# Designing a minibinder against a BadM/Rrf2 family regulator

The target is a bacterial transcriptional regulator of the BadM/Rrf2 family, or possibly one domain of it.

Target sequence: MLSAKCKYGLKAMVYIARRGDKGPVLIAEIAEAENIPKKFLDVILLELKVNGMLTSKKGKGGGYQLARRPGKITVADIVRVLGGPNLAPVPCVSKLNYRPCTDCRDEQTCVIRSVMLEVRDAIAAVLENVTLEEMSNRVPAAAQVLMFDI

Starting binder, 67 residues: SDDEDEEFRELAERIIEAKKNGGDVEELMREFLRMAKRQGSKELLEIAGFLFDDYDEEELERFLEES

Backbone model:
Amino acid sequence: MLSAKCKYGLKAMVYIARRGDKGPVLIAEIAEAENIPKKFLDVILLELKVNGMLTSKKGKGGGYQLARRPGKITVADIVRVLGGPNLAPVPCVSKLNYRPCTDCRDEQTCVIRSVMLEVRDAIAAVLENVTLEEMSNRVPAAAQVLMFDI
Amino acid sequence: SDDEDEEFRELAERIIEAKKNGGDVEELMREFLRMAKRQGSKELLEIAGFLFDDYDEEELERFLEES
Repeated sequence: MLSAKCKYGLKAMVYIARRGDKGPVLIAEIAEAENIPKKFLDVILLELKVNGMLTSKKGKGGGYQLARRPGKITVADIVRVLGGPNLAPVPCVSKLNYRPCTDCRDEQTCVIRSVMLEVRDAIAAVLENVTLEEMSNRVPAAAQVLMFDI
Repeated sequence: SDDEDEEFRELAERIIEAKKNGGDVEELMREFLRMAKRQGSKELLEIAGFLFDDYDEEELERFLEES
């Protein structure tokens, strides 16, 4: 399941990417535009910065901006920084933060784990093949319907 | 306040760096919880779940009571 932390982080990264090369984006601007509590966003943006996804500039005209071009950042890159174990459907299939399930006795013979490894790999394959640039430019299916009704 | 916001950000950044680099997260967690308690901020206690995501809510409450 995608965590709220990871969802907020993706929303913030898309917002920053859509601002393009118009300079750093203030936290308050992102928080207001995306309806994210400001201090939660503070933590998320700091984590992205420490992990090389964002840079920050202090003072007037400051804020956050992408550390790399949006075409060079995958959705998987962002999700791994913010919520690696939350991508795996159960802990025993997490590549980044593996943990045995509390009720699992033998992982080698667990048929549930066998299926959930396939689920994890399918999720990873999708997210590794979508860039921040592509995601930020997508037109959702509902918006496509509205465009055709003109 | 601006001073309290800066204290929060500086400590949060230290926590995040420690998590990445394998530093002493437990002592920084105690510092964070003491700061949240001193400021009387329920919001900071909720944010602890984002910062200390390898601890459940009961574990965090125990650390808060010990602080």

All structures and outcomes here are computed rather than measured, so real binding may differ.

The binder presents two helices to the target. Helix 1 lies along target Lys39, Asp42, Val43, Leu46, Glu47 and Val50. Helix 3 meets target Lys39, Phe40 and Val43, and its Phe50 reaches target Lys5, Tyr8 and Ile44. Binder Asp5, Arg9 and Asp53 form salt bridges with target Lys39, Asp42 and Lys5, respectively.

Every swap is in the binder. Each trial is compared with the reference, the best design so far, and its swaps carry forward only if it becomes the new reference.

## Trial 1: Leu64→Ala

Leu64→Ala makes little predicted difference. Neither side chain has a lasting target contact from this spot in helix 4, which probably explains the tolerance.

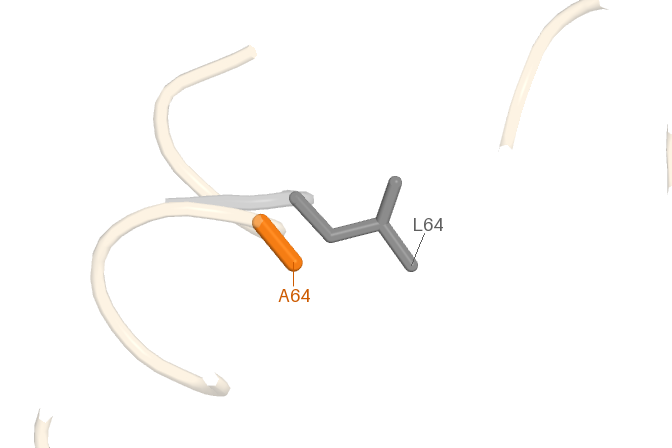
Leu64→Ala has no target residue near enough to draw; close-ups show old side chains in gray, new ones in orange and target residues in blue. Dashes in these pictures mark polar contacts in a single prediction; the description keeps to bonds found in a majority of the models.

## Trial 2: Ile47→Glu

Ile47→Glu is expected to hurt. Isoleucine in helix 3 rests against target Lys39 and Phe40, while glutamate holds neither, and binder Glu43 and Glu46 also lose their packing. New contacts elsewhere do not compensate. Despite the nearby lysine, this site seems to favor a nonpolar group.

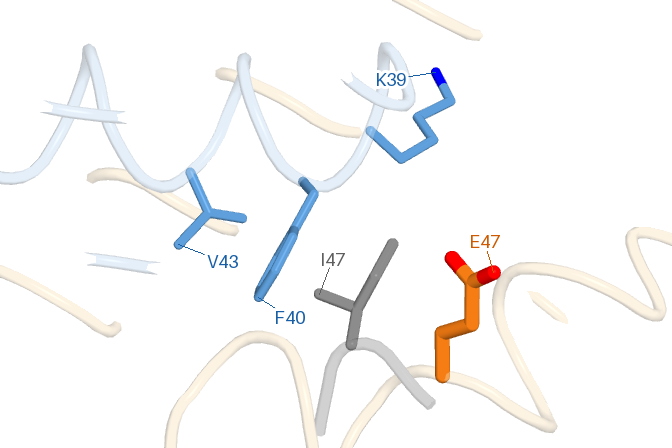
Ile47→Glu with target Lys39, Phe40 and Val43.

## Trial 3: Glu13→Lys, Glu43→Trp, Leu44→Phe

Together, Glu13→Lys, Glu43→Trp and Leu44→Phe underperform in silico. Binder Lys13 still touches target Leu46. In helix 3, Trp43 trades target Lys39 for Pro37 and Phe40, and Phe44 loses its hold on the target. Leaving that lysine less covered may be the cost, but no swap can be blamed alone.

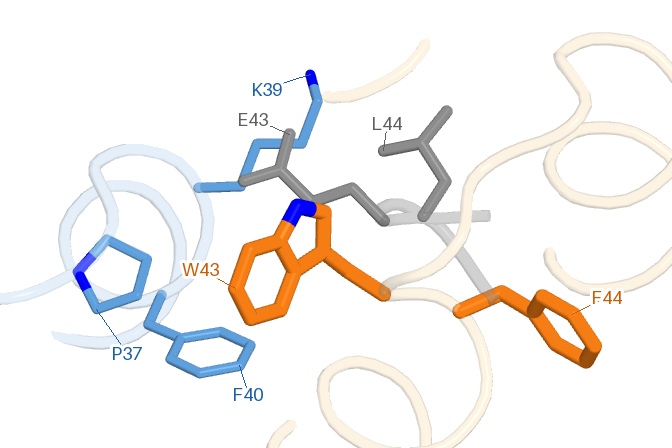
Glu43→Trp and Leu44→Phe with target Pro37, Lys39 and Phe40.

## Trial 4: Ile16→Asn

The design with Ile16→Asn underperforms in silico. Isoleucine in helix 1 contacts target Leu46, Glu47 and Val50, and asparagine keeps only the last two. A polar amide is probably a poor partner for this largely hydrophobic patch.

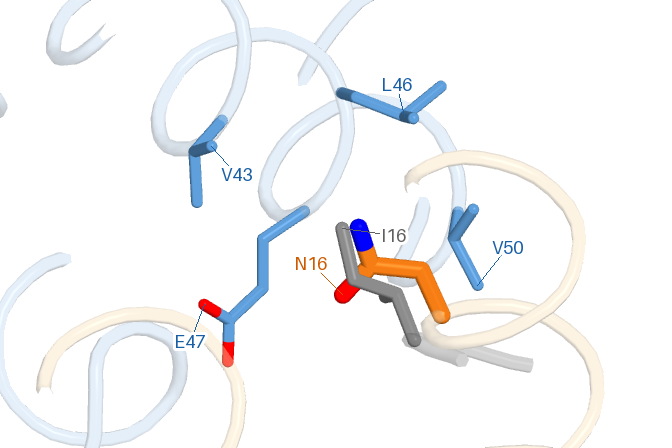
Ile16→Asn with target Val43, Leu46, Glu47 and Val50.

## Trial 5: Asp5→Asn, Ile16→Met, Glu46→Asp

Combining Asp5→Asn, Ile16→Met and Glu46→Asp is expected to hurt. Binder Met16 keeps all of isoleucine's partners. However, binder position 5 exchanges its salt bridge to target Lys39 for a hydrogen bond, and the shorter Asp46 only grazes target Phe40. Any of the three could contribute.

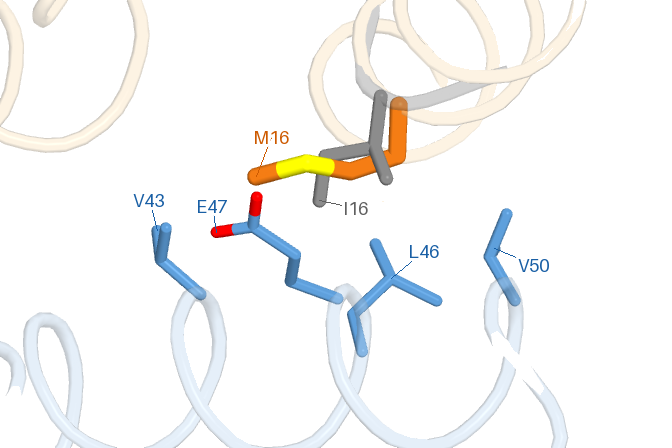
Ile16→Met with target Val43, Leu46, Glu47 and Val50.

## Trial 6: Ile16→Ala, Leu44→Glu, Ile47→Met

With Ile16→Ala, Leu44→Glu and Ile47→Met, the design underperforms badly in silico. Binder Met47 preserves its position's contacts, but the small Ala16 reaches only target Val50. Target Lys39 loses binder positions 5, 8 and 44 as partners. Weakening two patches at once may explain the size of the drop.

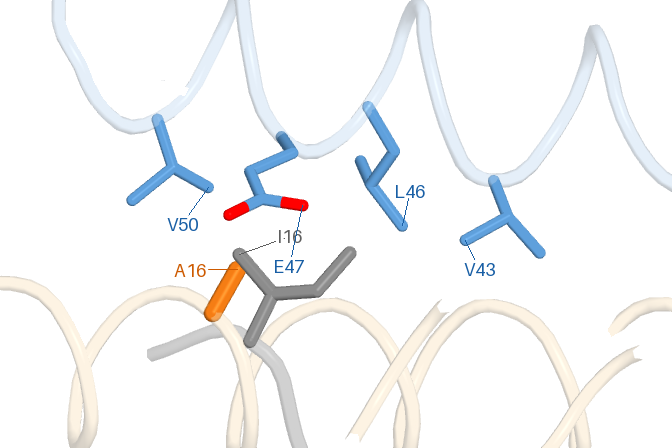
Ile16→Ala with target Val43, Leu46, Glu47 and Val50.

## Trial 7: Ala12→Glu

Ala12→Glu is expected to hurt severely. Alanine in helix 1 just brushes target Leu46, and glutamate just brushes target Val43. The larger changes lie elsewhere: binder Asp5 loses target Lys39, and binder Phe8 loses both Lys39 and Val43. A new bridge from binder Glu46 to that lysine brings no rescue. A longer, charged side chain probably disturbs how the helix sits.

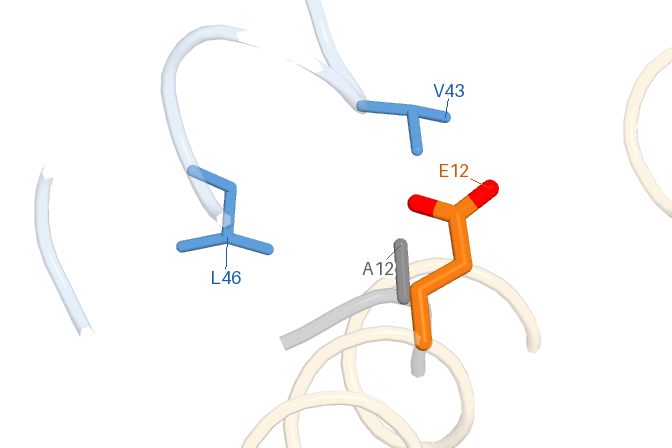
Ala12→Glu with target Val43 and Leu46.

## Trial 8: Glu17→Met

Glu17→Met performs about like the reference in silico. Both side chains lean on target Val50 from helix 1, though binder Lys20 loses its hydrogen bond to that valine's backbone. Extra hydrophobicity brings no evident gain here.

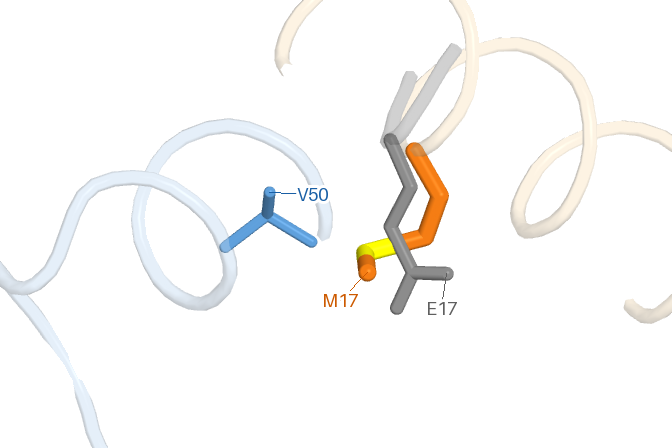
Glu17→Met with target Val50.

## Trial 9: Glu43→Phe, Leu44→Phe, Asp53→Thr

The set Glu43→Phe, Leu44→Phe and Asp53→Thr is expected to hurt. Binder Phe43 shifts from target Lys39 to Phe40, Phe44 makes no stable contact, and Thr53 in the loop gives up the salt bridge to target Lys5. As in trial 3, paired aromatics coincide with lost packing on Lys39, suggesting that they suit it poorly.

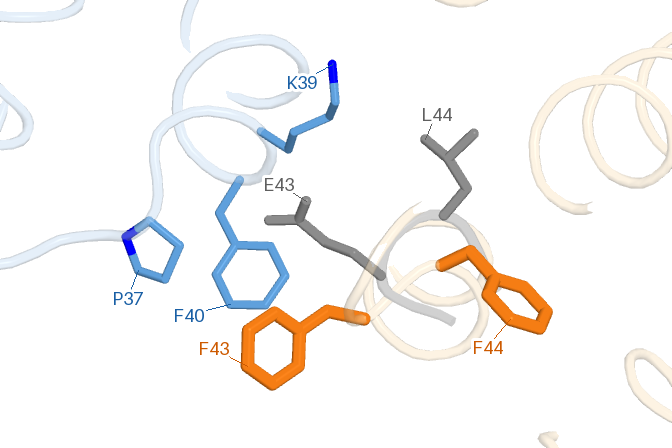
Glu43→Phe and Leu44→Phe with target Pro37, Lys39 and Phe40.

## Trial 10: Phe50→Trp

Phe50→Trp outperforms in silico and becomes the reference. Tryptophan in helix 3 keeps the same partners: target Lys5, Tyr8, Phe40 and Ile44. Its larger ring system plausibly covers this aromatic and aliphatic surface more fully.

The gain comes despite losing a backbone hydrogen bond and binder Asp53's salt bridge, both to target Lys5. Binder Lys19 also no longer sits close to that lysine, which may relieve repulsion.

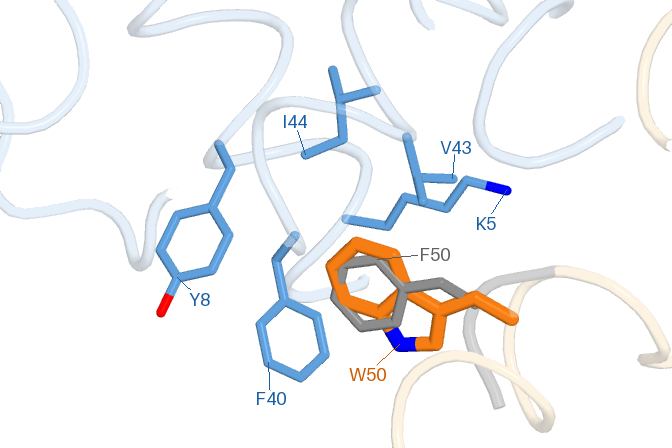
Phe50→Trp with target Lys5, Tyr8, Phe40, Val43 and Ile44.

## Trial 11: Arg9→Gln, Leu44→Glu, Glu46→Asn

Arg9→Gln, Leu44→Glu and Glu46→Asn jointly underperform in silico. Binder Gln9 removes a like-charge pairing with target Lys38 but reduces the salt bridge with target Asp42 to a hydrogen bond. Binder Glu44 now bridges to target Lys39, while Asn46 scarcely reaches target Phe40. The new charge pair apparently cannot offset the losses.

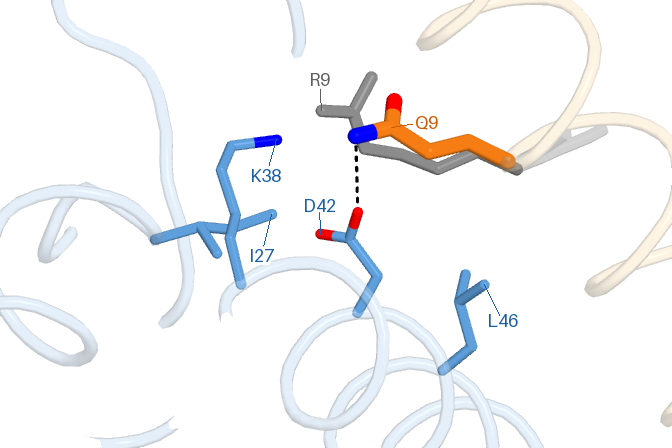
Arg9→Gln with target Ile27, Lys38, Asp42 and Leu46.

## Trial 12: Ile16→Val, Lys20→His, Asp53→Pro

Ile16→Val, Lys20→His and Asp53→Pro are together expected to help, and this design becomes the reference. Binder Val16 retains target Leu46, Glu47 and Val50. Binder His20 drops the backbone hydrogen bond to Val50 but packs against both that residue and target Asn51. Binder position 53 has no firm contact before or after.

Binder Lys19 gains a salt bridge to target Glu47, while binder Phe8 loses target Val43 and Glu17 loosens from target Val50. The end of helix 1 may fit better, but the credit belongs to the group.

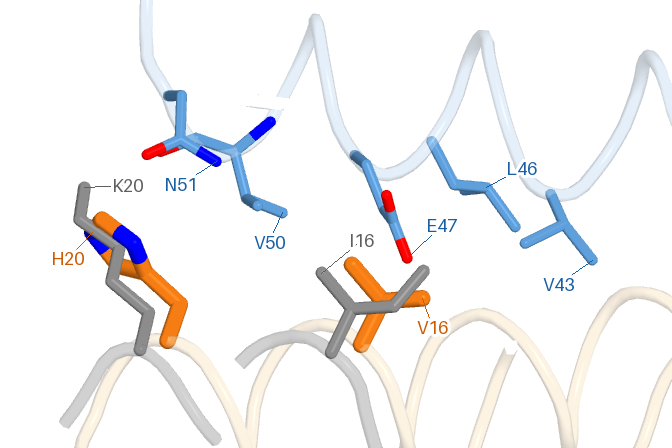
Ile16→Val and Lys20→His with target Val43, Leu46, Glu47, Val50 and Asn51.

## Trial 13: Phe8→His, Glu17→Ser, Glu43→Asp

A large setback is expected from Phe8→His, Glu17→Ser and Glu43→Asp. Binder His8 keeps target Lys39 and Asp42 and adds a hydrogen bond to the latter, while position 17 remains marginal. Yet binder Asp43 no longer reaches target Lys39, and binder Asp5 and Arg9 both lose their salt bridges. Disrupting this cluster probably outweighs the new bond.

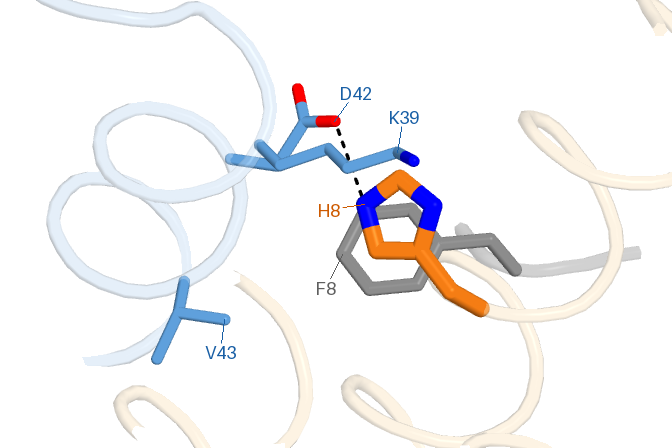
Phe8→His with target Lys39, Asp42 and Val43.

## Trial 14: Phe8→Pro

Phe8→Pro underperforms by a wide margin in silico. The ring's packing on target Lys39 and Asp42 disappears. Losses spread along helix 1, as binder Asp5 and Lys19 lose their salt bridges and Val16 leaves target Leu46. Proline lacks a backbone amide hydrogen, so it may distort the helix as well as remove a contact surface.

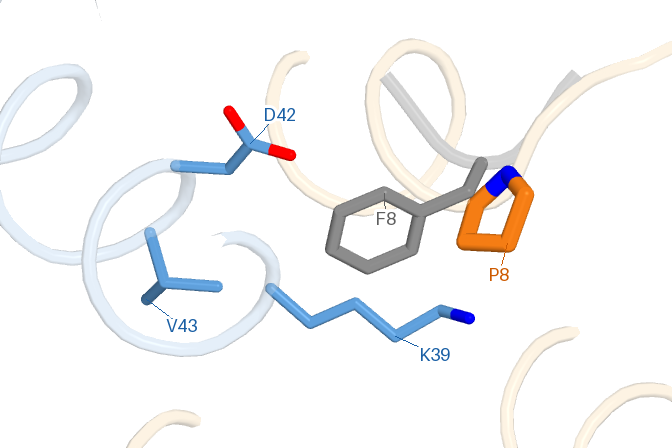
Phe8→Pro with target Lys39, Asp42 and Val43.

## Trial 15: Glu13→Gln, Leu45→Ile, Glu66→Ala

Glu13→Gln, Leu45→Ile and Glu66→Ala leave the prediction essentially unchanged. Binder Gln13 still packs on target Leu46 but loses the salt bridge that Glu13 makes with target Lys49 in the reference, suggesting that the bridge is dispensable. The other two positions do not engage the target.

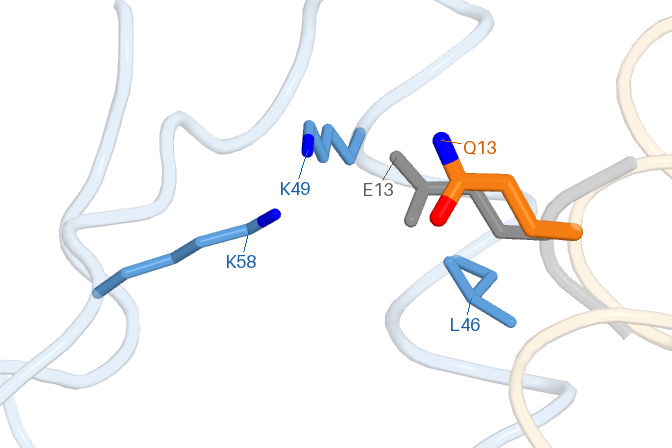
Glu13→Gln with target Leu46, Lys49 and Lys58.

## Trial 16: Glu65→Ala

Glu65→Ala is expected neither to help nor to hurt. This helix 4 position holds no target residue in either form, so its charge seems to matter little.

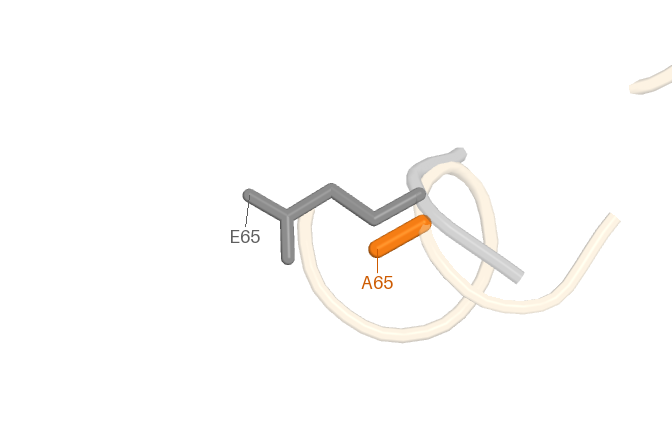
Glu65→Ala, with the old binder laid onto the new pose and no target residue near enough to draw.

## Trial 17: Ile15→Thr

Ile15→Thr roughly matches the reference in silico. Although in helix 1, neither side chain makes a persistent target contact. Binder Phe8 regains target Val43 without evident benefit.

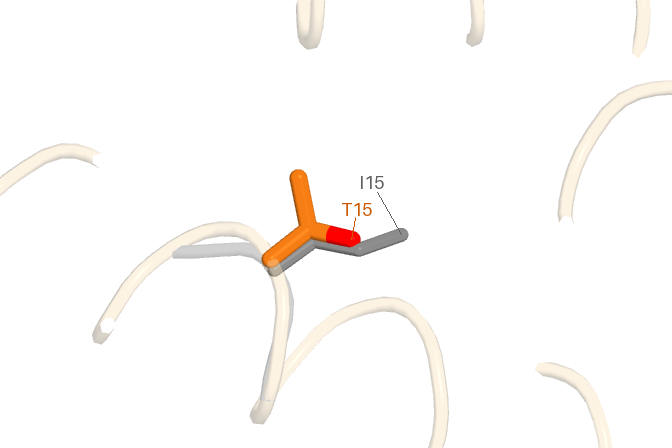
Ile15→Thr, with no target residue near enough to draw.

## Trial 18: Asp5→Glu

Asp5→Glu has a neutral predicted effect. Glutamate keeps the charge but loses the bridge to target Lys39 and only skims target Lys38. Losing that bridge is therefore unlikely, by itself, to explain the earlier large drops.

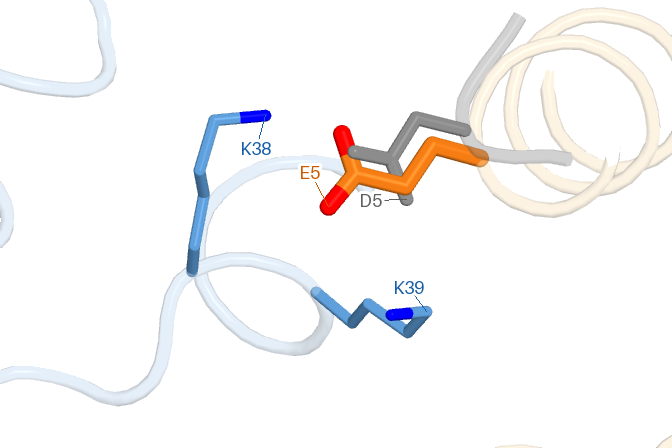
Asp5→Glu with target Lys38 and Lys39.

## What this target wants from a binder

The best design comes from trial 12 and carries Ile16→Val, Lys20→His, Phe50→Trp and Asp53→Pro. It far outperforms the start in silico, with a confidently predicted interface.

Final sequence: SDDEDEEFRELAERIVEAKHNGGDVEELMREFLRMAKRQGSKELLEIAGWLFPDYDEEELERFLEES

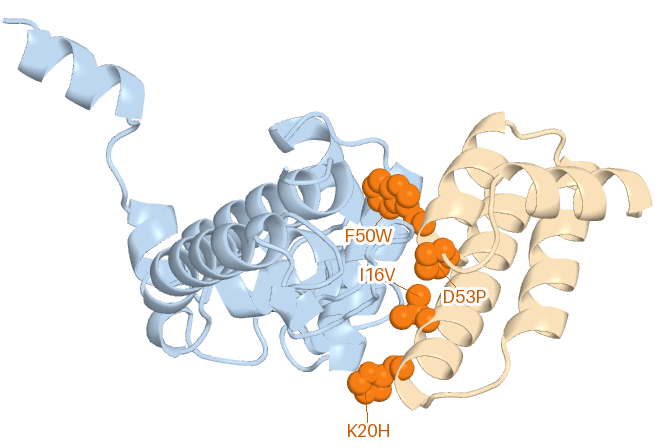
The final complex, with the target pale blue, the binder pale orange and side chains that differ from the start as orange spheres.

On helix 3, the predictions favor tryptophan at binder position 50, against target Lys5, Tyr8, Phe40 and Ile44, and nonpolar Ile47 against target Lys39 and Phe40. Binder Glu43, Leu44 and Glu46 also cover those last two residues and seem worth keeping, though they are changed only in groups.

On helix 1, the predictions favor Phe8 against target Lys39 and Asp42, a small residue at position 12, and a branched nonpolar side chain at 16 against target Leu46 and Val50. Binder Arg9 pairing with target Asp42, and His20 beside target Val50 and Asn51, have support only from combined swaps.

The predictions argue against glutamate at binder positions 12 or 47, asparagine at 16, proline at 8, and paired aromatics at 43 and 44. Overall, they favor preserving close packing over adding salt bridges.